A phenylalanine on one strand of the target, a putative lyase from Methanobrevibacter woesei, lay beneath the third helix of an 80-residue minibinder, in a site made of strands and their flanking loops. Every structure and binding outcome described here was computed, and none was measured.

Target sequence: METIIYSTLQFNIMNIRYTTIIVNDMEESVNFYKEVFGFEVEKELNMPDKQIKFLTGENGSGVELIKEEDTEIGLNAIAVSVDDVEKAIEEIKSKIPTVEVQIVDVPNGKLGFVSDPNGVTIAISQK

Starting binder: NDEEFSEEELERKKKKLEKDVEFLEKIAKELKKEGDDEKAKEIEALIKILKDFIKELSFNKSFFSEAQNIIYAFLFILFQ

Folding the sequences together gives this model.
């Protein structure tokens, strides 16, 4: 039935790249993903108000761990990559017309942001 | 659905974003020195967006959540 879901061909172009998780203890969280999943810290950044570590496995997917005060602990976002951000956003709006989507211009394209029904951010970027 | 911050919370959140901008400006300068002009342009775009958020400051929590989400996504891009 054509009205509520993207066609199978259209949806097969999306990939989950990483999840963003706000953590309580950075060292404990890093050790968990290293020991349990064999992830490695690929990059890290210490900003004045937050610590960020990217842990990935051999396929390039992984987790973005962030320690930041005054931010709710737990799953914060799911990042997906698509072939065409504008097209993906138009398809989302066609299926859920009341959805609010934020679009941000970047030098090499666009980023989209939409909230799922649970308040999780879906970050949409170009493959 | 937006919730308002108290004046104290708003000032703290604004100061936090301003510190993020200052740090990102340092990152952009370092990337230019290393010759990575493409990544520097991406950081400069993020900086512009954050400065616009700060100028359009409101007393609602969704506004700051949007700014934070944008920072997180851009930083991931930098590490690809």
């Amino acid at each position: 039935m054509e009205t509520i879901i993207y066609s199978t061909l259209q949806f097969n172009i999306m990939n989950i790249r990483y999840t963003t998780i706000i953590v309580n203890d950075m060292e404990e969280s890093v050790n968990f993903y290293k020991e349990v999943f064999g992830f490695e810290v690929e990059k890290e950044l210490n900003m004045p108000d937050k610590q960020i570590k990217f842990l990935t496995g051999e396929n390039g997917s992984g987790v973005e761990l962030i320690k930041e005060e005054d931010t709710e602990i737990g799953l914060n976002a799911i990042a997906v990559s698509v072939d065409d951000v504008e097209k993906a956003i138009e398809e989302i709006k066609s299926k859920i017309p009341t959805v609010e989507v934020q679009i941000v211009d970047v030098p090499n394209g666009k980023l989209g942001f939409v909230s799922d029904p649970n308040g999780v951010t879906i970050a949409i970027s170009q493959k | 659905n937006d919730e308002e911050f108290s004046e104290e919370e708003l000032e703290r959140k604004k100061k936090k974003l301003e510190k993020d901008v200052e740090f990102l400006e340092k990152i952009a300068k370092e990337l230019k020195k290393e010759g990575d002009d493409e990544k520097a342009k991406e950081i400069e775009a993020l900086i512009k967006i954050l400065k616009d958020f700060i100028k359009e400051l409101s007393f609602n929590k969704s506004f700051f959540s949007e700014a934070q989400n944008i920072i997180y996504a851009f930083l991931f891009i930098l590490f690809q």

In the starting model, binder helix 3 covered that residue, F113, along with target V104, V106, L45 and F54. Helix 1 lay against the target's M47 and P48 and formed salt bridges with its K50, E68 and D70, while helix 2 touched its P107. Each step made one replacement in the current lead, the best design up to that point.

## Step 1: F79Y

Binder F79, on helix 3, packed against target K43, L45 and F54. With F79Y introduced, the predicted affinity held steady, and the starting design remained the lead. The tyrosine kept K43 and L45, gave up F54 and made a backbone hydrogen bond to K43. The position apparently had room for a hydroxyl but drew no benefit from it.

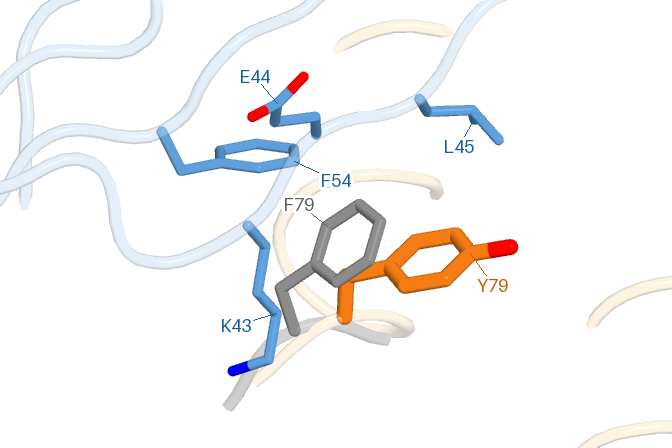
F79Y near target K43, L45 and F54, with the old side chain gray, the new one orange and target residues blue. The close-ups each come from a single predicted structure, whose polar contacts are dashed; the text counts only contacts that most of the models share.

## Step 2: Y72K

Binder Y72, on helix 3, packed against target I22, K50 and I66 and hydrogen-bonded to target E68. Y72K amounted to an upgrade in predicted binding and became the current lead. The pose shifted, and the lysine lay on target F113 and T121 with a hydrogen bond to N76. Binder E66 and N69 gained hydrogen bonds to target Q102, and binder L75 reached target I52, although some earlier contacts were lost. Removing the bulky ring probably let the helix settle into a better position.

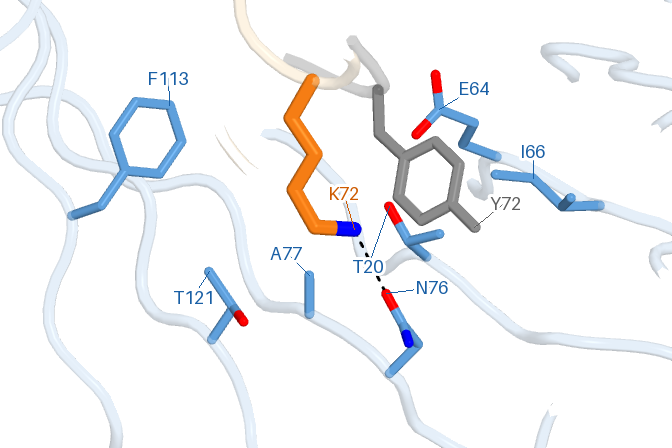
Y72K with target I66, N76, F113 and T121.

## Step 3: K72V

K72V replaced the lysine that touched target N76, F113 and T121. The modelled complex stayed about as stable as before, and lysine was retained. Valine kept only the F113 contact, while binder F79 picked up target F54. Since the hydrogen bond proved dispensable, the earlier gain likely owed more to removing tyrosine than to adding lysine.

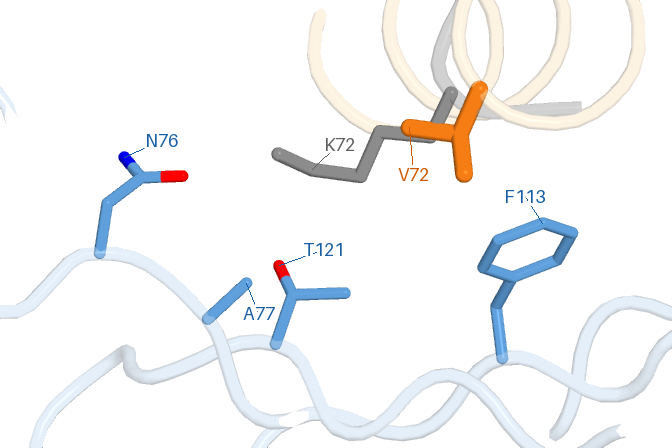
K72V with target N76, F113 and T121.

## Step 4: E66W

Binder E66, on helix 3, rested on target Q102 and hydrogen-bonded to it through the backbone. E66W was predicted to reduce affinity sharply relative to the current lead and was discarded. Tryptophan packed on target Q102, F113 and V114, but the pose moved and the hydrogen bonds from binder positions 66 and 69 to Q102 disappeared. The large ring appeared to win its contacts by displacing the helix.

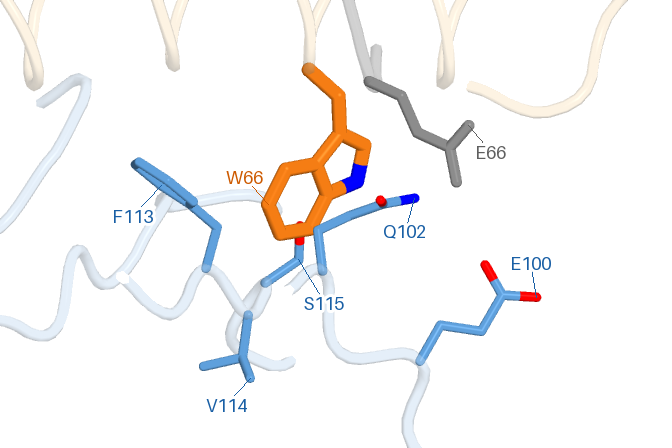
E66W with target Q102, F113 and V114.

## Step 5: A73E

Binder A73, on helix 3, only grazed target V104, L111 and F113. With A73E in place, the predicted affinity fell steeply, and alanine was kept. In a shifted pose, the glutamate formed a salt bridge with target R17, hydrogen-bonded to Y18 and packed on L111, while binder D20 lost its salt bridge to target K50. A longer, charged side chain probably could not fit this hydrophobic spot without moving the binder.

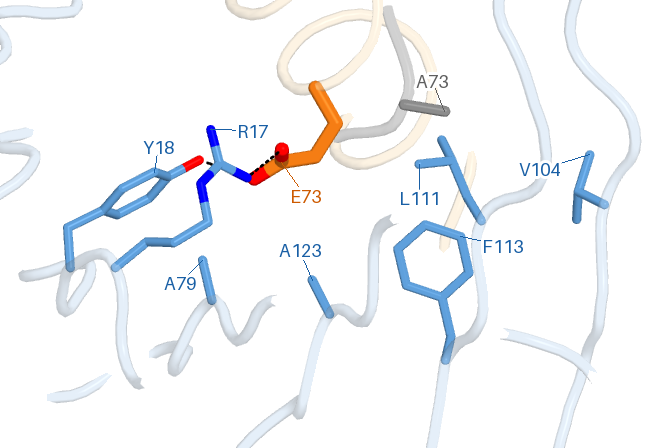
A73E with target R17, Y18, L111 and F113.

## Step 6: E42A

Binder E42, on helix 2, packed against target P107. E42A counted as an improvement in modelled binding and joined Y72K in the current lead. Alanine preserved the contact, and binder E38 now reached P107 as well. Proline offers a carboxylate no partner, so a small nonpolar side chain may have let the helix sit more comfortably against this loop.

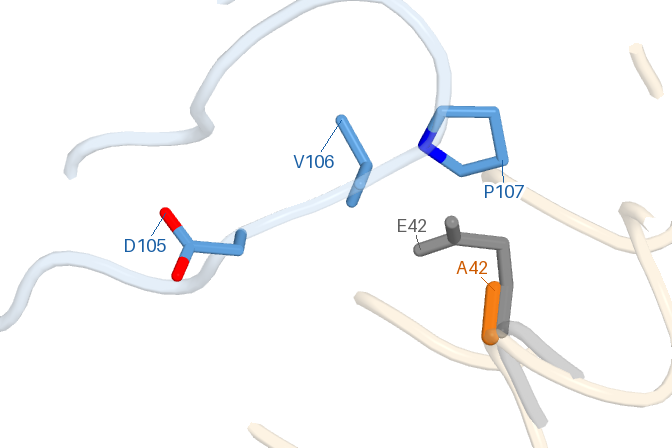
E42A with target D105, V106 and P107.

## Step 7: A45F

Binder A45, also on helix 2, had no stable contact with the target in the current lead. After A45F, the modelled complex weakened greatly, and the replacement was dropped. Phenylalanine packed on target D105, but binder E38 left target P107 and binder F74 left target L45. The ring, with only an acidic residue to rest on, may have wedged the partners apart.

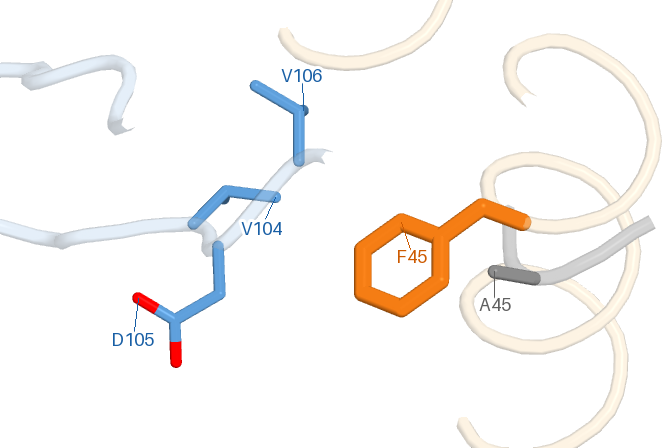
A45F with target V104, D105 and V106.

## Step 8: I49Q

Binder I49, further along helix 2, made no persistent target contact. I49Q was predicted to preserve the affinity of the current lead and was not adopted. Glutamine just brushed target V104, and binder K19 came away from target P48. The position seemed peripheral enough to accept a polar side chain.

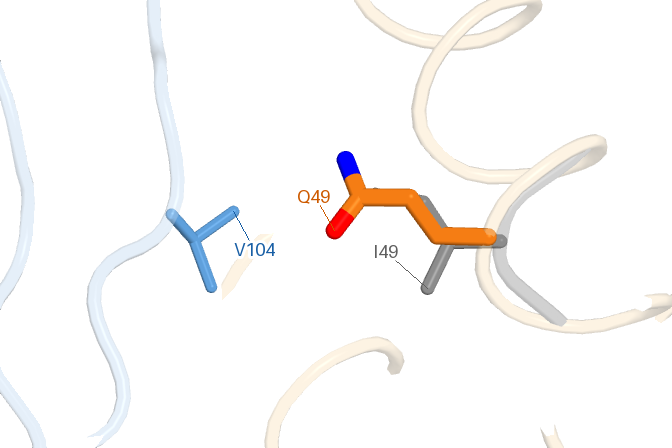
I49Q beside target V104.

## Step 9: I71L

Binder I71, on helix 3, packed against target M47. With I71L, the computed affinity dropped markedly, so isoleucine stayed. Leucine made only glancing contact with target M47 and K50, and binder E66 lost its backbone hydrogen bond to target Q102. Because the two side chains are isomers, the result suggested that shape mattered here, with isoleucine's branch near the backbone fitting better.

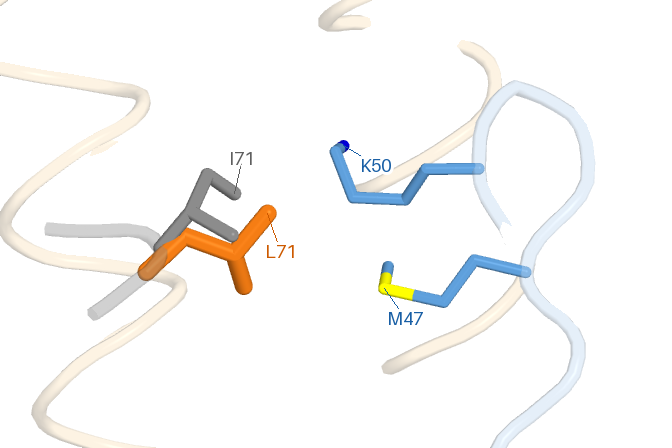
I71L with target M47 and K50.

## Step 10: I27E

Binder I27, on helix 1, had no consistent contact with the target. I27E proved neutral for predicted binding, and the lead was unchanged. The glutamate likewise stayed clear of the target, which probably explains why its charge was tolerated. Elsewhere, binder K16 gained a hydrogen bond to the backbone of target E69.

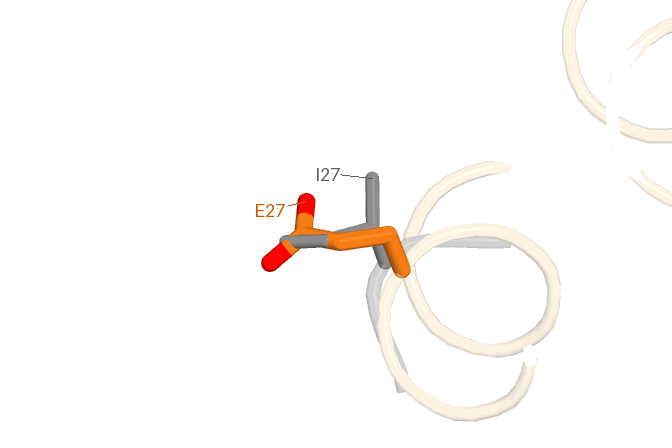
I27E, with no target residue close enough to be drawn.

## Step 11: F79H

In the current lead, binder F79 packed on target K43 and L45 and made a backbone hydrogen bond to K43. Under F79H, the modelled complex held together about as before, and phenylalanine was retained. Histidine kept the hydrogen bond and packed on target F54 instead, while the backbone of binder L78 also bonded to K43. As with tyrosine, a different aromatic ring seemed to serve equally well.

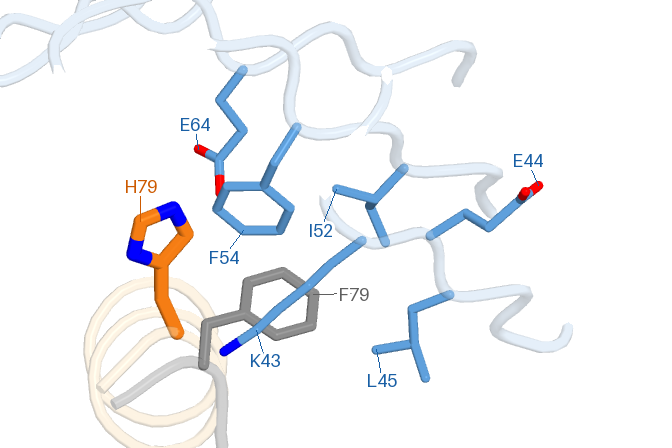
F79H with target K43, L45 and F54.

## Step 12: K19Q

Binder K19, on helix 1, lay against target P48. Compared with the current lead, K19Q was predicted to lower affinity substantially and was rejected. Glutamine still touched P48, but binder E66 lost its hydrogen bond to target Q102 and binder F74 left target L45. The local contacts did not explain the decline, although lysine's charge may have complemented the nearby target D49.

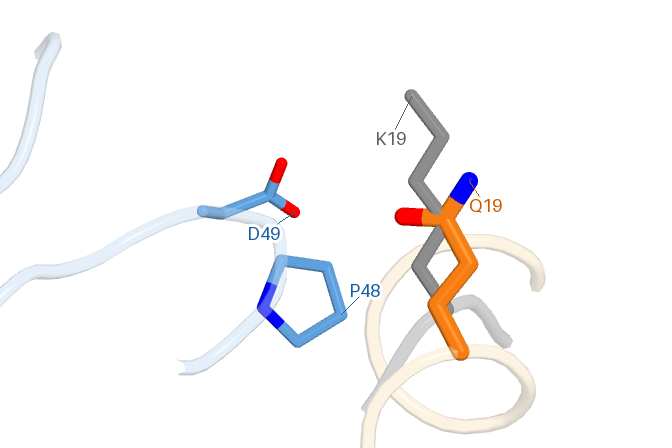
K19Q with target P48 and D49.

## Step 13: F76V

Binder F76, on helix 3, had by now settled against target V106, L111 and S125. Once F76V was introduced, the predicted affinity fell a long way, and the lead kept phenylalanine. Valine reached only L111, and binder I71 lost target M47. The shorter side chain probably left this largely hydrophobic patch underfilled.

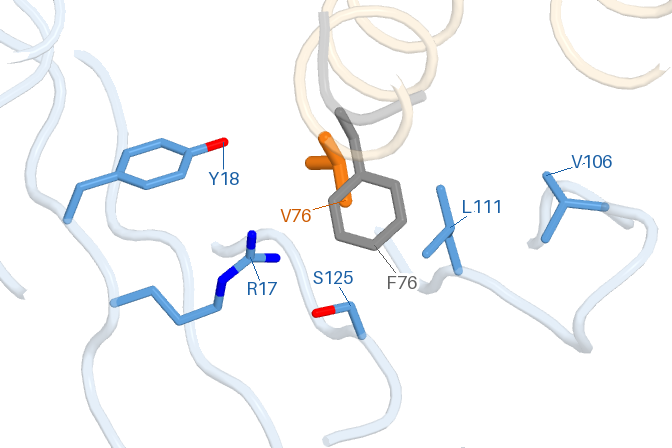
F76V with target V106, L111 and S125.

## Step 14: A73L

Binder A73 packed on target V104 in the current lead. A73L represented a major downgrade in predicted binding and was set aside. Leucine contacted target L111, A123 and S125, but the pose shifted, separating binder E38 from target P107 and breaking the bond from binder E66 to target Q102. Since an uncharged side chain had now fared as poorly as glutamate, size looked like the shared problem.

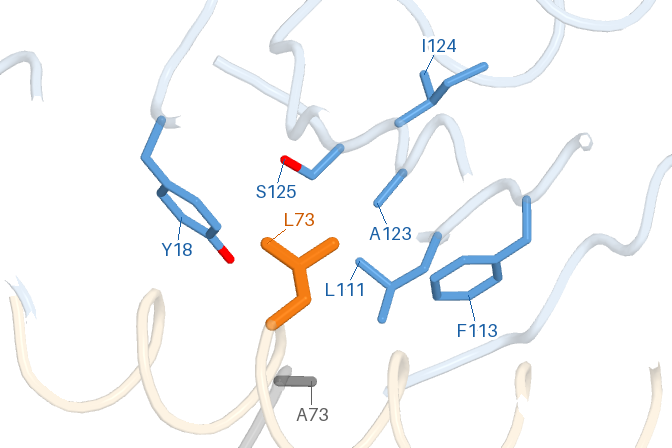
A73L with target L111, F113, A123 and S125, the old binder laid onto the new pose.

## Step 15: R12M

Binder R12, on helix 1, formed a salt bridge with target D70. Owing to R12M, the modelled complex became much weaker, and arginine was kept. Methionine found no lasting partner, the pose moved, and binder E66 and N69 both lost their hydrogen bonds to target Q102. The charge pair had probably helped fix the orientation of the whole binder.

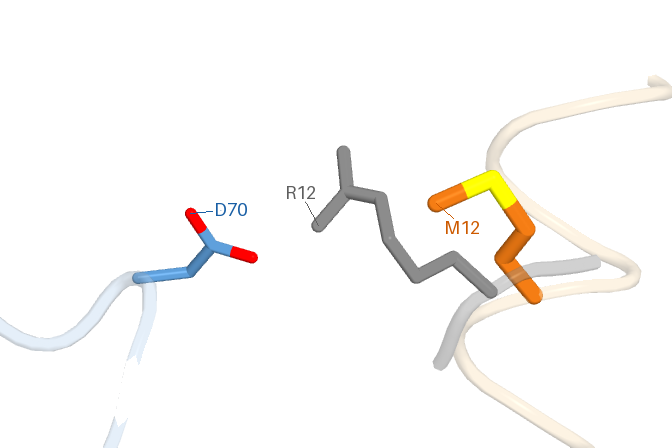
R12M beside target D70.

## Step 16: A73Y

A73Y replaced the binder alanine resting on target V104 with an aromatic residue. It was predicted to bind far more weakly than the current lead and was not carried forward. Tyrosine packed on target A79, F113 and A123, again in a shifted pose. Acidic, aliphatic and aromatic replacements had all moved the binder, consistent with a space that suited only a small side chain.

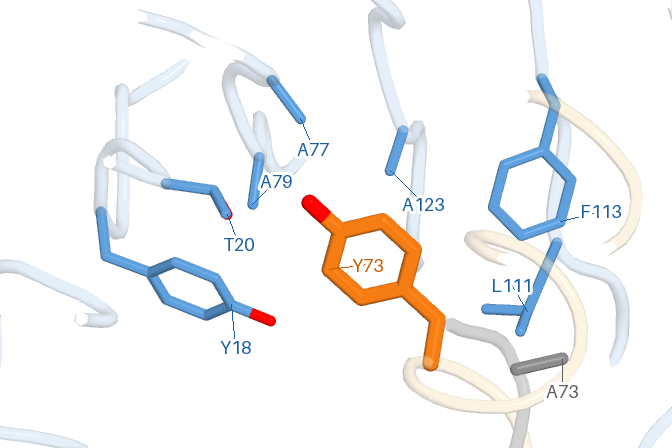
A73Y with target A79, F113 and A123.

## Step 17: R12Y

R12Y replaced the binder arginine that paired with target D70. The predicted affinity declined sharply, and the lead again kept arginine. Tyrosine scarcely reached D70, while binder I70 lost target V104 and binder E66 lost its bond to target Q102. Neither neutral replacement had substituted for the salt bridge, which pointed to a need for positive charge.

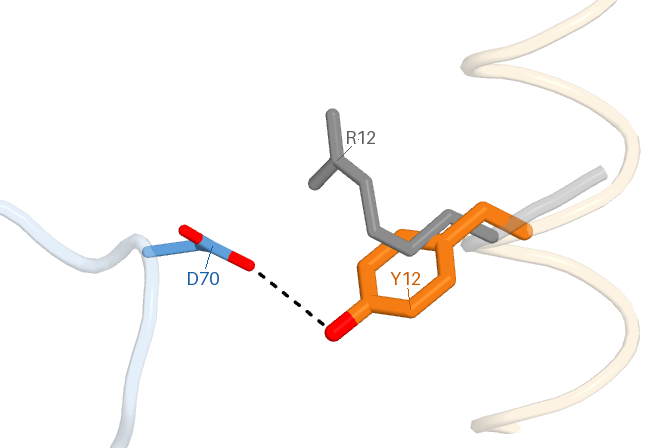
R12Y beside target D70.

## Step 18: F53L

Binder F53, on helix 2, made only marginal contact with target Q102. F53L was a neutral replacement for computed binding and was not taken up. Leucine had no regular target contact, and on helix 1, binder K16 bonded to the backbone of target E69 while binder K19 left target P48. The ring had apparently contributed little to the interface.

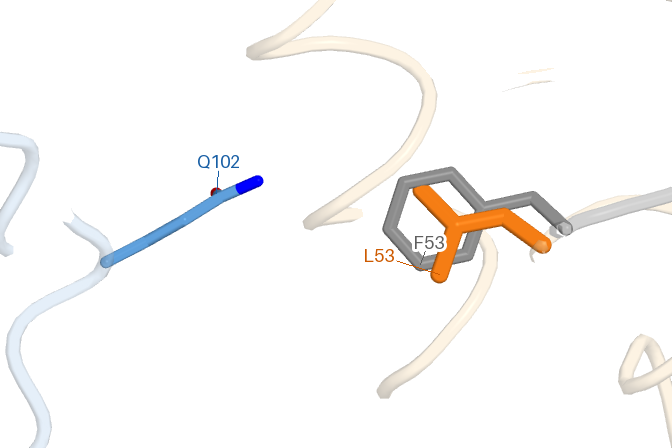
F53L beside target Q102.

## Step 19: E66P

Binder E66 packed on target Q102 and bonded to it through the backbone, with its negative charge close to target E100. With E66P, the modelled complex strengthened, and this design became the current lead. Proline kept the hydrogen bond and removed the like-charge pairing, while binder K16 bonded to the backbone of target E69 and binder F79 gained target F54. Charge relief alone was an unlikely explanation, because that pairing had also vanished with I49Q and F53L. Proline, far more compact than tryptophan, may also have stiffened the backbone in a shape suited to Q102.

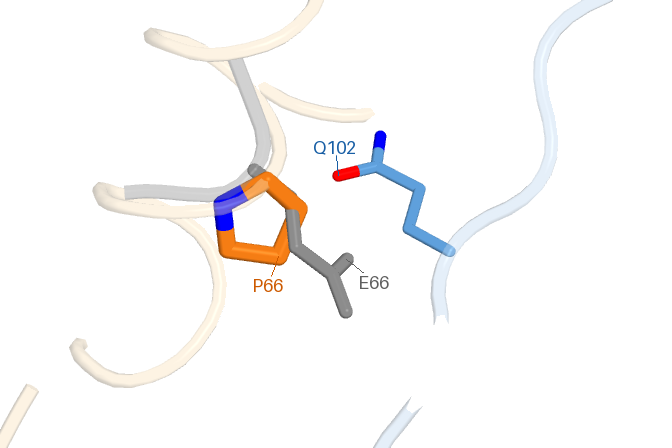
E66P beside target Q102.

## The final design and the target's preferences

The best design carried Y72K, E42A and E66P. It was predicted to bind far better than the starting design, and its interface was modelled with confidence.

Final binder: NDEEFSEEELERKKKKLEKDVEFLEKIAKELKKEGDDEKAKAIEALIKILKDFIKELSFNKSFFSPAQNIIKAFLFILFQ

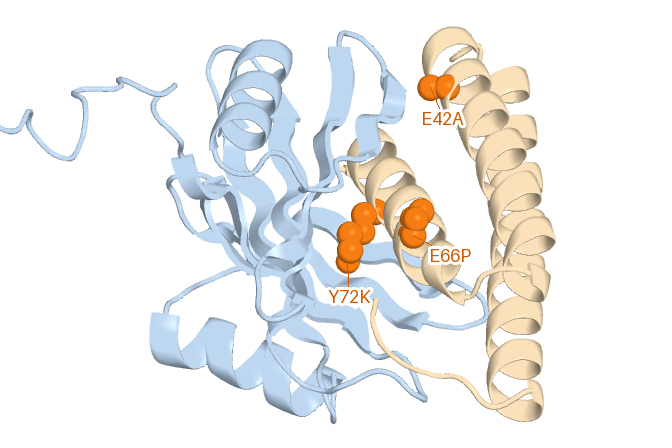
The whole final complex, with the target pale blue, the binder pale orange and the side chains that differ from the start as orange spheres.

The predictions favored a binder whose third helix lay closely along the target's strands. That meant a large hydrophobic ring at binder position 76 over target V106 and L111, isoleucine at 71 near target M47, and alanine at 73. Proline was preferred at 66, with its backbone bonded to target Q102. Lysine or valine served better than tyrosine at 72, over target F113, and all the aromatic rings tried at 79 performed alike.

At the edges, the models favored arginine at binder position 12 opposite target D70, lysine at 19 beside target P48, and alanine at 42 and 45 near the target's P107 loop. Binder positions 27, 49 and 53 tolerated the replacements tried. The changes to avoid, on these predictions, were added bulk at 45, 66 or 73, a smaller side chain at 76, altered branching at 71, and loss of positive charge at 12 or 19. New contacts did not compensate when a larger side chain displaced the rest of the interface.